User: The target is a DUF433 domain-containing protein, possibly just one domain of it: MKIQVKHPYITVKQGICGGRPVVKGTRIPVWAIIGYYKKLNYPIEEILKQLPELSPAQIYDAFSFYYDHQKEIEEEIELNSDEGHWKKQPLRDEN

The starting design is an 89-residue minibinder: GDEEIIEAVVKIMARMGFDPKEARKLLRKAVKEGPLTVEKVAEVAAELRGGKKPSKLAKAAKKRFGQPPKSNKALLFQIIIILKEYYLQ

Modelled complex:
């Protein structure tokens, strides 16, 4: 059995989601998983149903990664959420 | 209503670089065919970028989300996820 130091199901790949953290083998970013929980108030069981590509191990590893990188992921959620889109600076075209 | 959700989607798409006037036009056409879905918005986005194969993004959206969104807020969140992953890499 191979034991890894930290987040075995999370990776960063250039060309996938702008190099943001994703679940390995998918295009699902950590910020989206956490956003379901934090912004949409989905319990983890419902997130599994919404994102059927993911296993519980992958979802819990995304949460582990989130708690190691909270500020970065929360900033992504705010930037990408409907609150960030509609109330403040949009990503691009208000310049 | 339909106009409220259309304007919310238009604002999301405009922030991602889509022409809001053209997006609104296509989204109004789309809601006449049925309730707005992530798949339909993906089709609109592909059309606006000159793509002739909207089925790839729409198919990815259908496969990605296992259940319909529980609210308009969830629908908009899913739209952001799919468009950002495929158009704002």
């Amino acid at each position: 059995m191979k034991i890894q130091v930290k987040h075995p199901y999370i990776t960063v790949k250039q060309g996938i989601c702008g190099g943001r953290p994703v679940v390995k083998g998918t295009r699902i970013p950590v910020w989206a998983i956490i956003g379901y929980y934090k912004k949409l108030n989905y319990p983890i069981e419902e997130i599994l149903k919404q994102l059927p590509e993911l296993s519980p191990a992958q979802i819990y590893d995304a949460f582990s990664f989130y708690y190691d990188h909270q500020k970065e992921i929360e900033e992504e959620i705010e930037l990408n959420s409907d609150e960030g889109h509609w109330k403040k600076q949009p990503l691009r075209d208000e310049n | 209503g339909d106009e409220e959700i259309i304007e919310a989607v238009v604002k999301i798409m405009a922030r991602m670089g889509f022409d809001p006037k053209e997006a609104r036009k296509l989204l109004r056409k789309a809601v006449k065919e049925g309730p707005l879905t992530v798949e339909k918005v993906a089709e609109v986005a592909a059309e606006l970028r000159g793509g002739k194969k909207p089925s790839k993004l729409a198919k990815a959206a259908k496969k990605r989300f296992g259940q319909p969104p529980k609210s308009n807020k969830a629908l908009l969140f899913q739209i952001i996820i799919i468009l950002k992953e495929y158009y704002l890499q």

Where do they meet?

Advisor: The binder's fifth helix lies across the target's Trp31, Ala32, Gly35, Tyr36 and Leu40, reaching Arg27 and Asn80. The preceding binder loop runs past target Glu46, Lys49, Gln50 and Leu51, and the first helix approaches target Trp86. All structures and binding outcomes here are computed, with no experiment behind them. Each candidate carries substitutions in the binder and is compared with the parent, the best design so far.

User: What happens with Arg15→Lys and Gly66→Gln?

Advisor: This candidate is predicted to bind worse. In the first helix, Arg15 grazes target Trp86 and its neighbours, while lysine makes no steady contact. In the loop, Gln66 touches target Pro52 but loses glycine's backbone hydrogen bond to Gln50. The binder shifts, and its Gln67 and Pro68 also lose their bonds to Gln50. The starting design remains the parent.

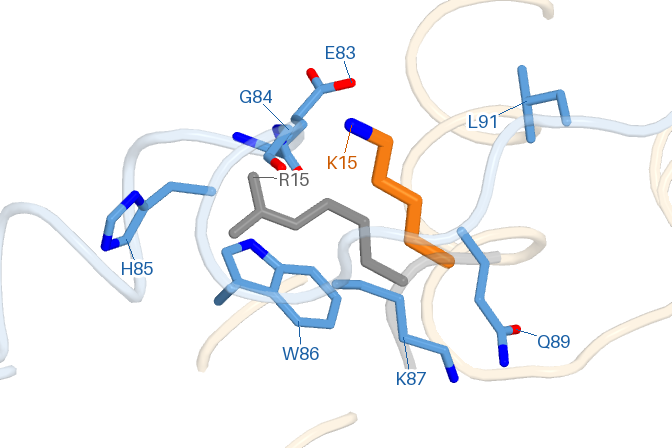
Arg15→Lys near target His85, Trp86 and Gln89, with the old side chain gray, the new one orange and the target blue. Only one of the repeated predictions is pictured each time, with dashes for its possible hydrogen bonds; the text follows the consensus of the predictions, so the two can differ.

User: And Arg15→Asn with Gly66→Thr?

Advisor: Binding is again predicted to be worse. Asn15 only brushes target His85, Thr66 has no steady partner, and the binder shifts, losing the same backbone bonds to target Gln50. Glycine allows backbone angles that other residues resist, which may matter in this loop, though position 15 changes both times too.

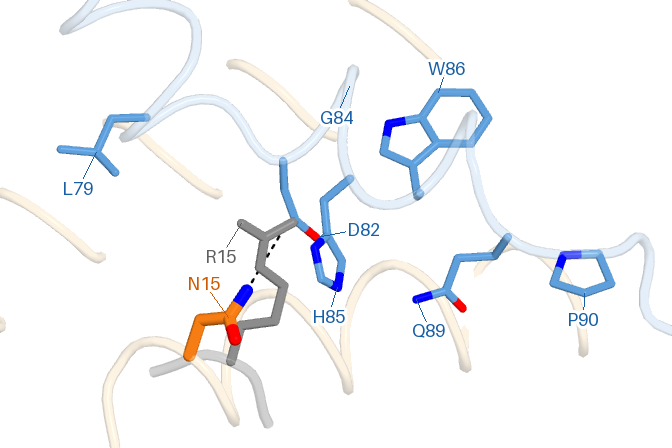
Arg15→Asn near target Gly84, His85 and Trp86.

User: What about Lys11→Asn, Gln78→Asn and Ile81→Glu?

Advisor: The candidate is predicted to bind better and becomes the parent. Where Lys11 only skims target Trp86, asparagine rests against it and hydrogen-bonds to its backbone. In the fifth helix, the shorter Asn78 keeps the bond to target Tyr36 but gives up Gln50. Glu81 stays against target Ala32, trading contact with Trp31 for a hydrogen bond to Tyr36. The new polar contacts may help, but no substitution can be credited alone.

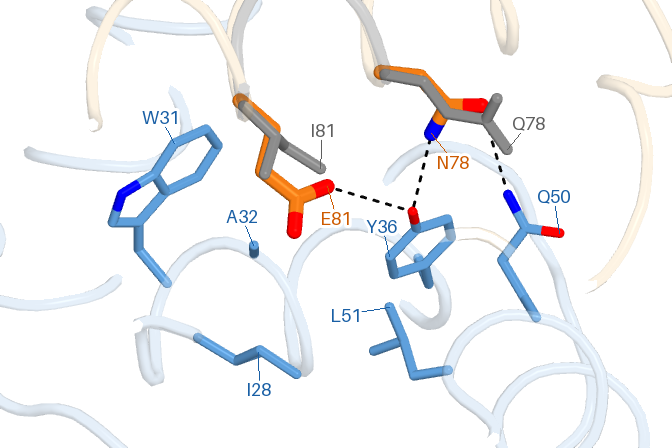
Ile81→Glu and Gln78→Asn beside target Trp31, Ala32, Tyr36 and Gln50.

User: How do Lys63→Ser and Arg64→Pro fare?

Advisor: They are predicted to bind far worse, and no reliable placement on the target emerges. In the parent, Lys63 has no steady contact, whereas Arg64 hydrogen-bonds to the backbone of target Arg27 and leans on Ile28 and Leu51. Proline lacks a backbone amide hydrogen and may distort this end of the fourth helix.

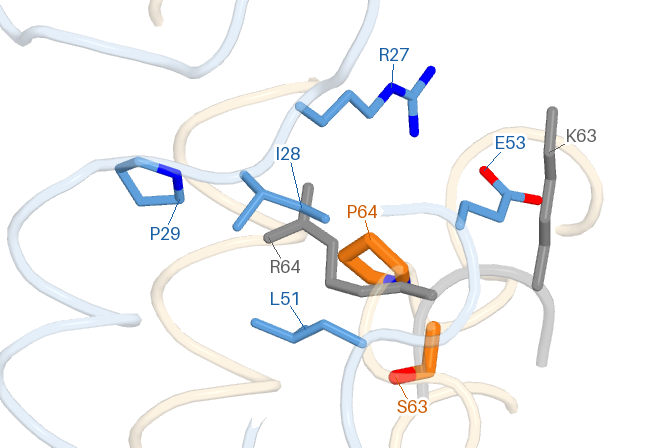
Arg64→Pro and Lys63→Ser near target Arg27, Ile28 and Leu51.

User: What do Ile12→Val, Arg64→Met and Glu81→Leu do?

Advisor: Together they are predicted to bind far better, making this the new parent. Val12 touches target Trp86, as isoleucine does. Met64 keeps only Ile28 among arginine's target partners. Leu81 gives up the hydrogen bond to target Tyr36 and nestles against Pro29, Trp31 and Ala32, a nonpolar patch that plausibly suits leucine more than a carboxylate. Binder Glu85 also gains a salt bridge with target Arg20.

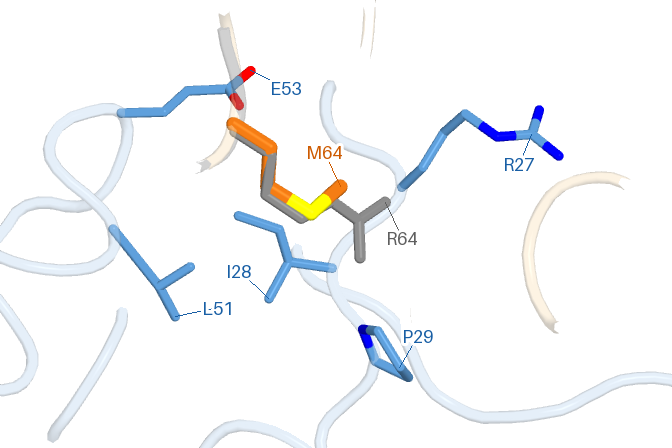
Arg64→Met near target Arg27, Ile28 and Leu51.

User: Suppose the binder takes Ala8→Pro, Phe77→Tyr and Leu81→Arg.

Advisor: That is predicted to bind far worse. Tyr77 keeps phenylalanine's contacts and adds a hydrogen bond to the backbone of target Ala32. Arg81 bonds to target Tyr36 but leaves Pro29, and the Arg20 salt bridge disappears. The added bonds may not repay the cost of burying polar groups. Position 8 has no steady contact either way, but proline could disrupt the first helix.

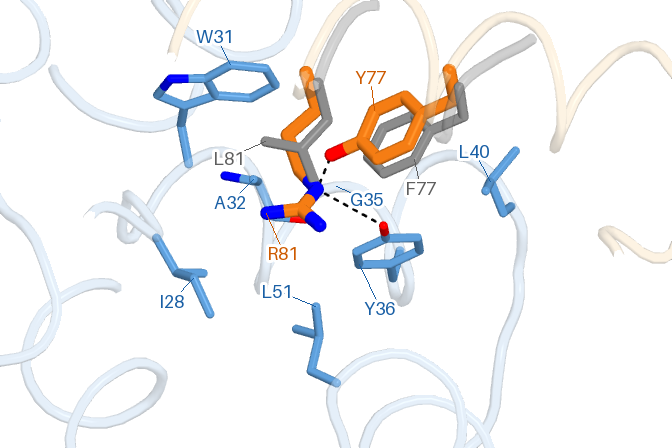
Phe77→Tyr and Leu81→Arg beside target Trp31, Ala32, Gly35 and Tyr36.

User: What about Gly66→Leu with Glu85→Val?

Advisor: Far worse binding is predicted. Leu66 reaches target Pro52 but loses the backbone bond to Gln50, as glutamine and threonine do there. Val85, in the fifth helix, touches target Arg27 and Pro29 but loses both the Arg20 salt bridge and the backbone bond to Arg27. The new nonpolar contacts apparently do not compensate.

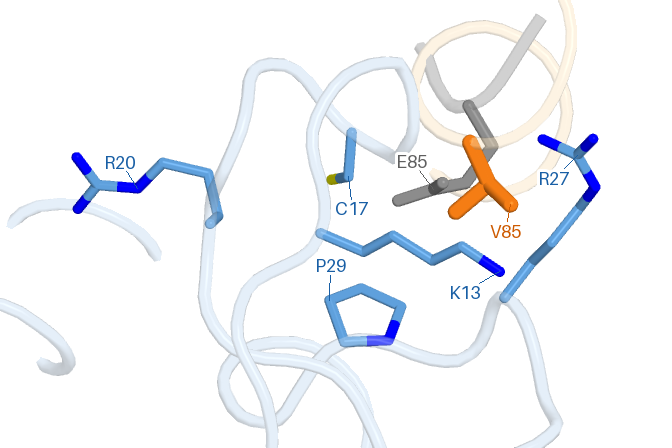
Glu85→Val near target Arg20, Arg27 and Pro29.

User: And Asn11→Leu, Arg15→Ser and Phe65→Asn?

Advisor: This combination is predicted to bind far worse. Leu11 loses asparagine's hydrogen bonds to the backbone of target Trp86 and Lys87. The short Ser15 drops arginine's bond to the backbone of target His85 and its contacts with Trp86 and Pro90. Asn65 abandons target Leu51, and neighbouring Gly66 loses its bond to Gln50. Both the first helix and the loop lose contacts, so the cause may be shared.

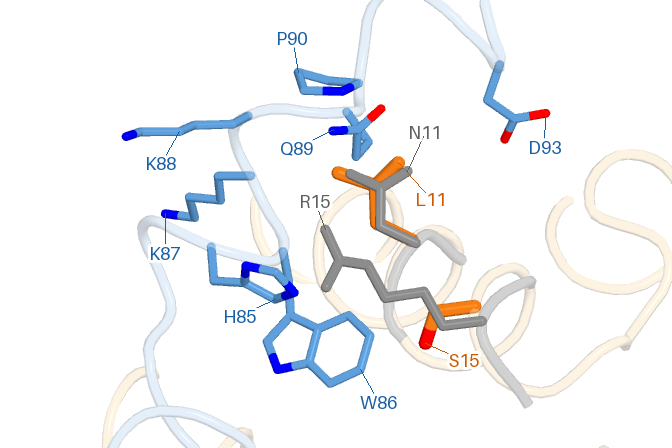
Arg15→Ser and Asn11→Leu near target His85, Trp86, Lys87 and Pro90.

User: How about Asn78→Phe, Lys84→Thr and Glu85→Tyr?

Advisor: The candidate is predicted to bind far worse, with its position on the target left uncertain. In the parent, these fifth-helix side chains make polar links to the target's Tyr36, Asn80 and Arg20, respectively. Removing them together while adding bulky rings probably spoils the fit.

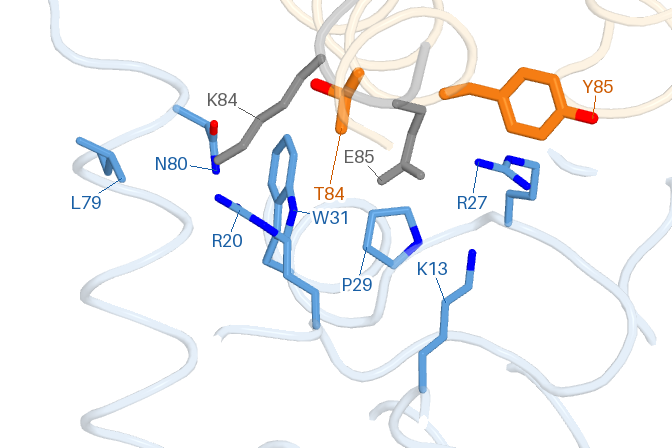
Glu85→Tyr and Lys84→Thr near target Arg20, Arg27, Pro29 and Asn80.

User: What comes of Ala8→Met and Met64→Gln?

Advisor: The pair is predicted to bind worse. Met8 reaches target Lys87, where alanine has no steady partner. Gln64, however, leaves target Ile28 and only skirts Gln50, Leu51 and Pro52, and the Arg20 salt bridge is lost. A polar amide may suit Ile28 less than methionine does.

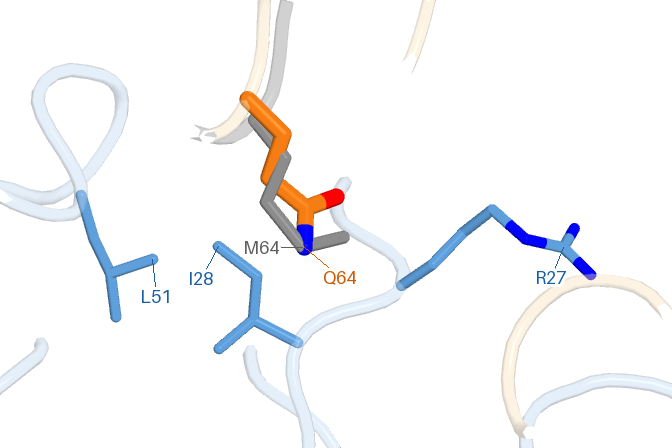
Met64→Gln near target Arg27, Ile28 and Leu51.

User: And Met64→Phe with Phe65→Leu?

Advisor: Predicted binding is worse here too. Phe64 preserves the contact with target Ile28, but Leu65 only grazes Leu51, against which the parent's ring sits. Being nonpolar may not be enough at position 65, although the stiffer side chain at 64 could also contribute.

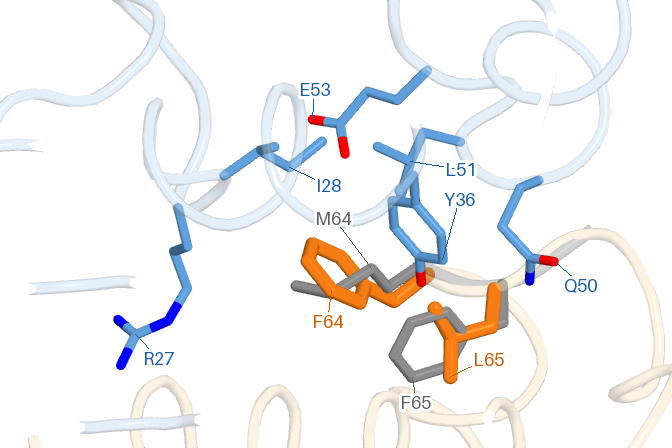
Met64→Phe and Phe65→Leu near target Ile28, Tyr36 and Leu51.

User: What do Ala74→Gly and Glu85→Met give?

Advisor: They give a candidate predicted to bind worse. Position 74 lightly touches target Leu40 either way, but glycine may loosen the fifth helix. Met85 keeps the backbone bond to target Arg27 while losing Arg20 and Pro29. The binder shifts, and its Val12 and Arg15 come away from target Trp86.

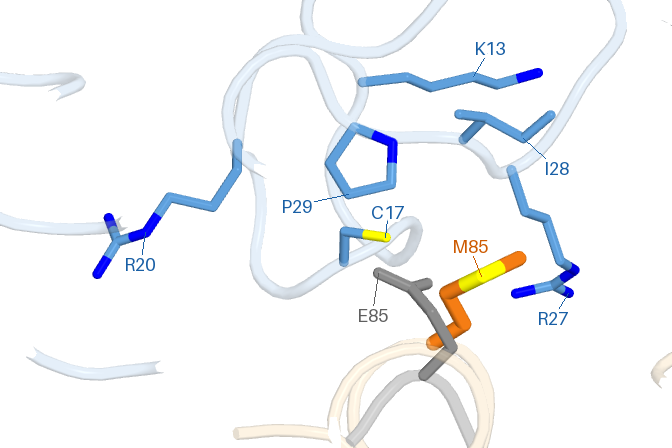
Glu85→Met near target Arg20, Arg27 and Pro29.

User: What about Phe65→Met and Lys84→Pro?

Advisor: These are predicted to bind far worse. Met65 makes only glancing contact around target Leu51, and Pro84 loses lysine's hydrogen bond to target Asn80. Proline may also bend the fifth helix, since binder Leu81, Glu85 and Tyr86 lose contacts with target Trp31, Pro29 and Arg27, respectively.

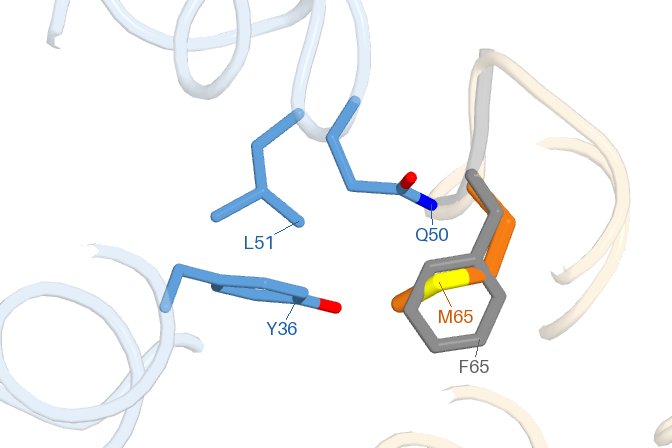
Phe65→Met near target Tyr36, Gln50 and Leu51.

User: How do Ile5→Leu and Ile82→Phe compare?

Advisor: This candidate is predicted to bind better and takes over as parent. Neither isoleucine has a steady target contact. Leu5, in the first helix, just brushes target Trp86, and Phe82, in the fifth, makes no steady contact. Elsewhere, binder Lys70 gains target Tyr42 and Glu85 gains contact with Arg27, while other contacts fade. The contacts do not clearly explain the improvement.

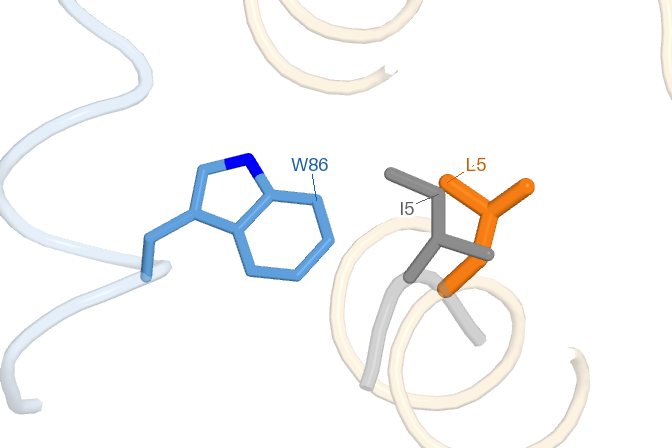
Ile5→Leu near target Trp86.

User: And Val12→Ile with Glu33→Lys?

Advisor: Predicted binding is about the same, so the parent stays. Val12 has no steady contact in this parent, and isoleucine merely grazes target Trp86. Position 33, in the second helix, has no steady target partner with either charge, which probably explains why the reversal is tolerated.

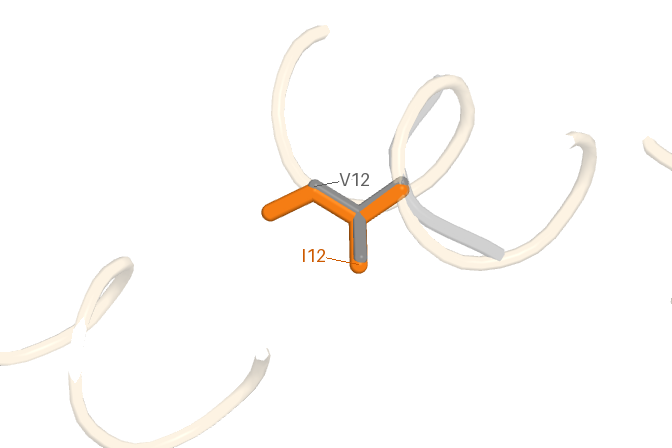
Val12→Ile, with the old binder overlaid on the new pose and no target residue near enough to draw.

User: What happens with Phe77→Leu, Glu85→Gly and Tyr86→Glu?

Advisor: The candidate is predicted to bind about as well as the parent, which is kept. Leu77 holds target Gly35, Tyr36 and Leu40 but loses Trp31 and Ala32. Gly85 retains only the backbone bond to target Arg27, and Glu86 brushes that arginine where tyrosine rests on it. The binder shifts: its Ile80 meets target Trp31, Leu81 meets Ile28, and Leu88 forms a backbone bond with Cys17. These gains may offset the losses, so the Arg20 salt bridge appears dispensable in this arrangement.

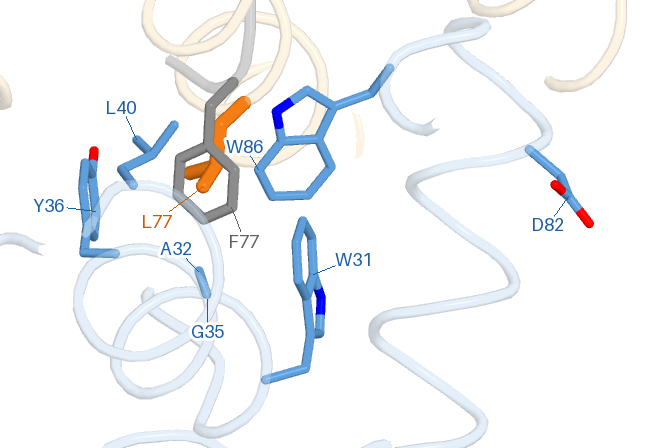
Phe77→Leu beside target Trp31, Ala32, Gly35, Tyr36 and Leu40.

User: What about Ala74→Tyr, Leu81→Asp and Leu88→Met?

Advisor: Far worse binding is predicted, without a dependable model of the complex. Tyrosine may crowd target Leu40, which the parent's Ala74 touches. Aspartate puts charge where Leu81 meets target Pro29, Trp31 and Ala32, and may be too short to reach Tyr36 as glutamate does. Leu88, in the binder's tail, only skims target Ile16, so seems a less likely cause.

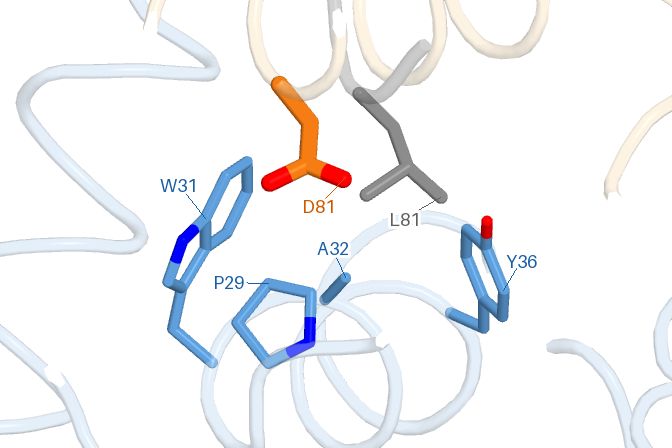
Leu81→Asp near target Pro29, Trp31, Ala32 and Tyr36.

User: Which design is best overall?

Advisor: The one carrying Ile5→Leu, Lys11→Asn, Ile12→Val, Arg64→Met, Gln78→Asn, Ile81→Leu and Ile82→Phe. It is predicted to bind far better than the start, with a confidently modelled interface.

Its sequence is: GDEELIEAVVNVMARMGFDPKEARKLLRKAVKEGPLTVEKVAEVAAELRGGKKPSKLAKAAKKMFGQPPKSNKALLFNIILFLKEYYLQ

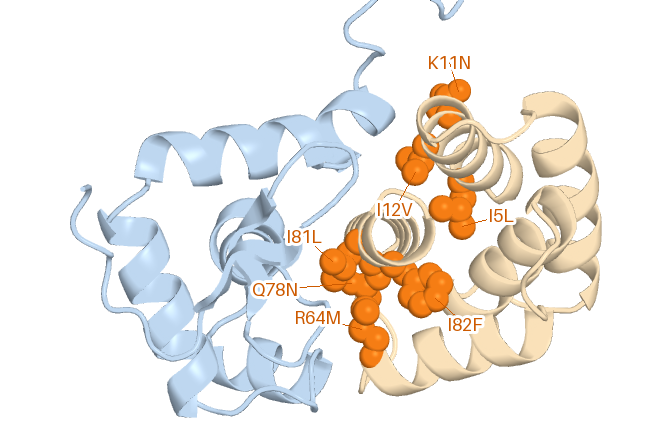
The whole final complex, with the target pale blue, the binder pale orange and side chains that differ from the start as orange spheres.

User: So what does this target want from a binder?

Advisor: The predictions favor a nonpolar centre on the fifth helix: Phe77 across target Trp31, Ala32, Gly35, Tyr36 and Leu40, Leu81 against Pro29, Trp31 and Ala32, and a small Ala74 beside Leu40. Around it they favor polar links, from binder Asn78 to target Tyr36, Lys84 to Asn80, and Glu85 to Arg20 and Arg27. Leu77 and Gly85 are tolerated together in a shifted arrangement.

In the loop, they favor aromatic Phe65 against target Leu51 and Gly66 bonded to Gln50, with binder Lys70 pairing with Glu46. In the first helix, the long Arg15 reaches target Gln89.

Because substitutions come in groups, individual effects remain inferences. The predictions argue against proline in the helices, replacing Phe65 or Gly66, bulk at 74, arginine or aspartate at 81, and valine, methionine or tyrosine at 85.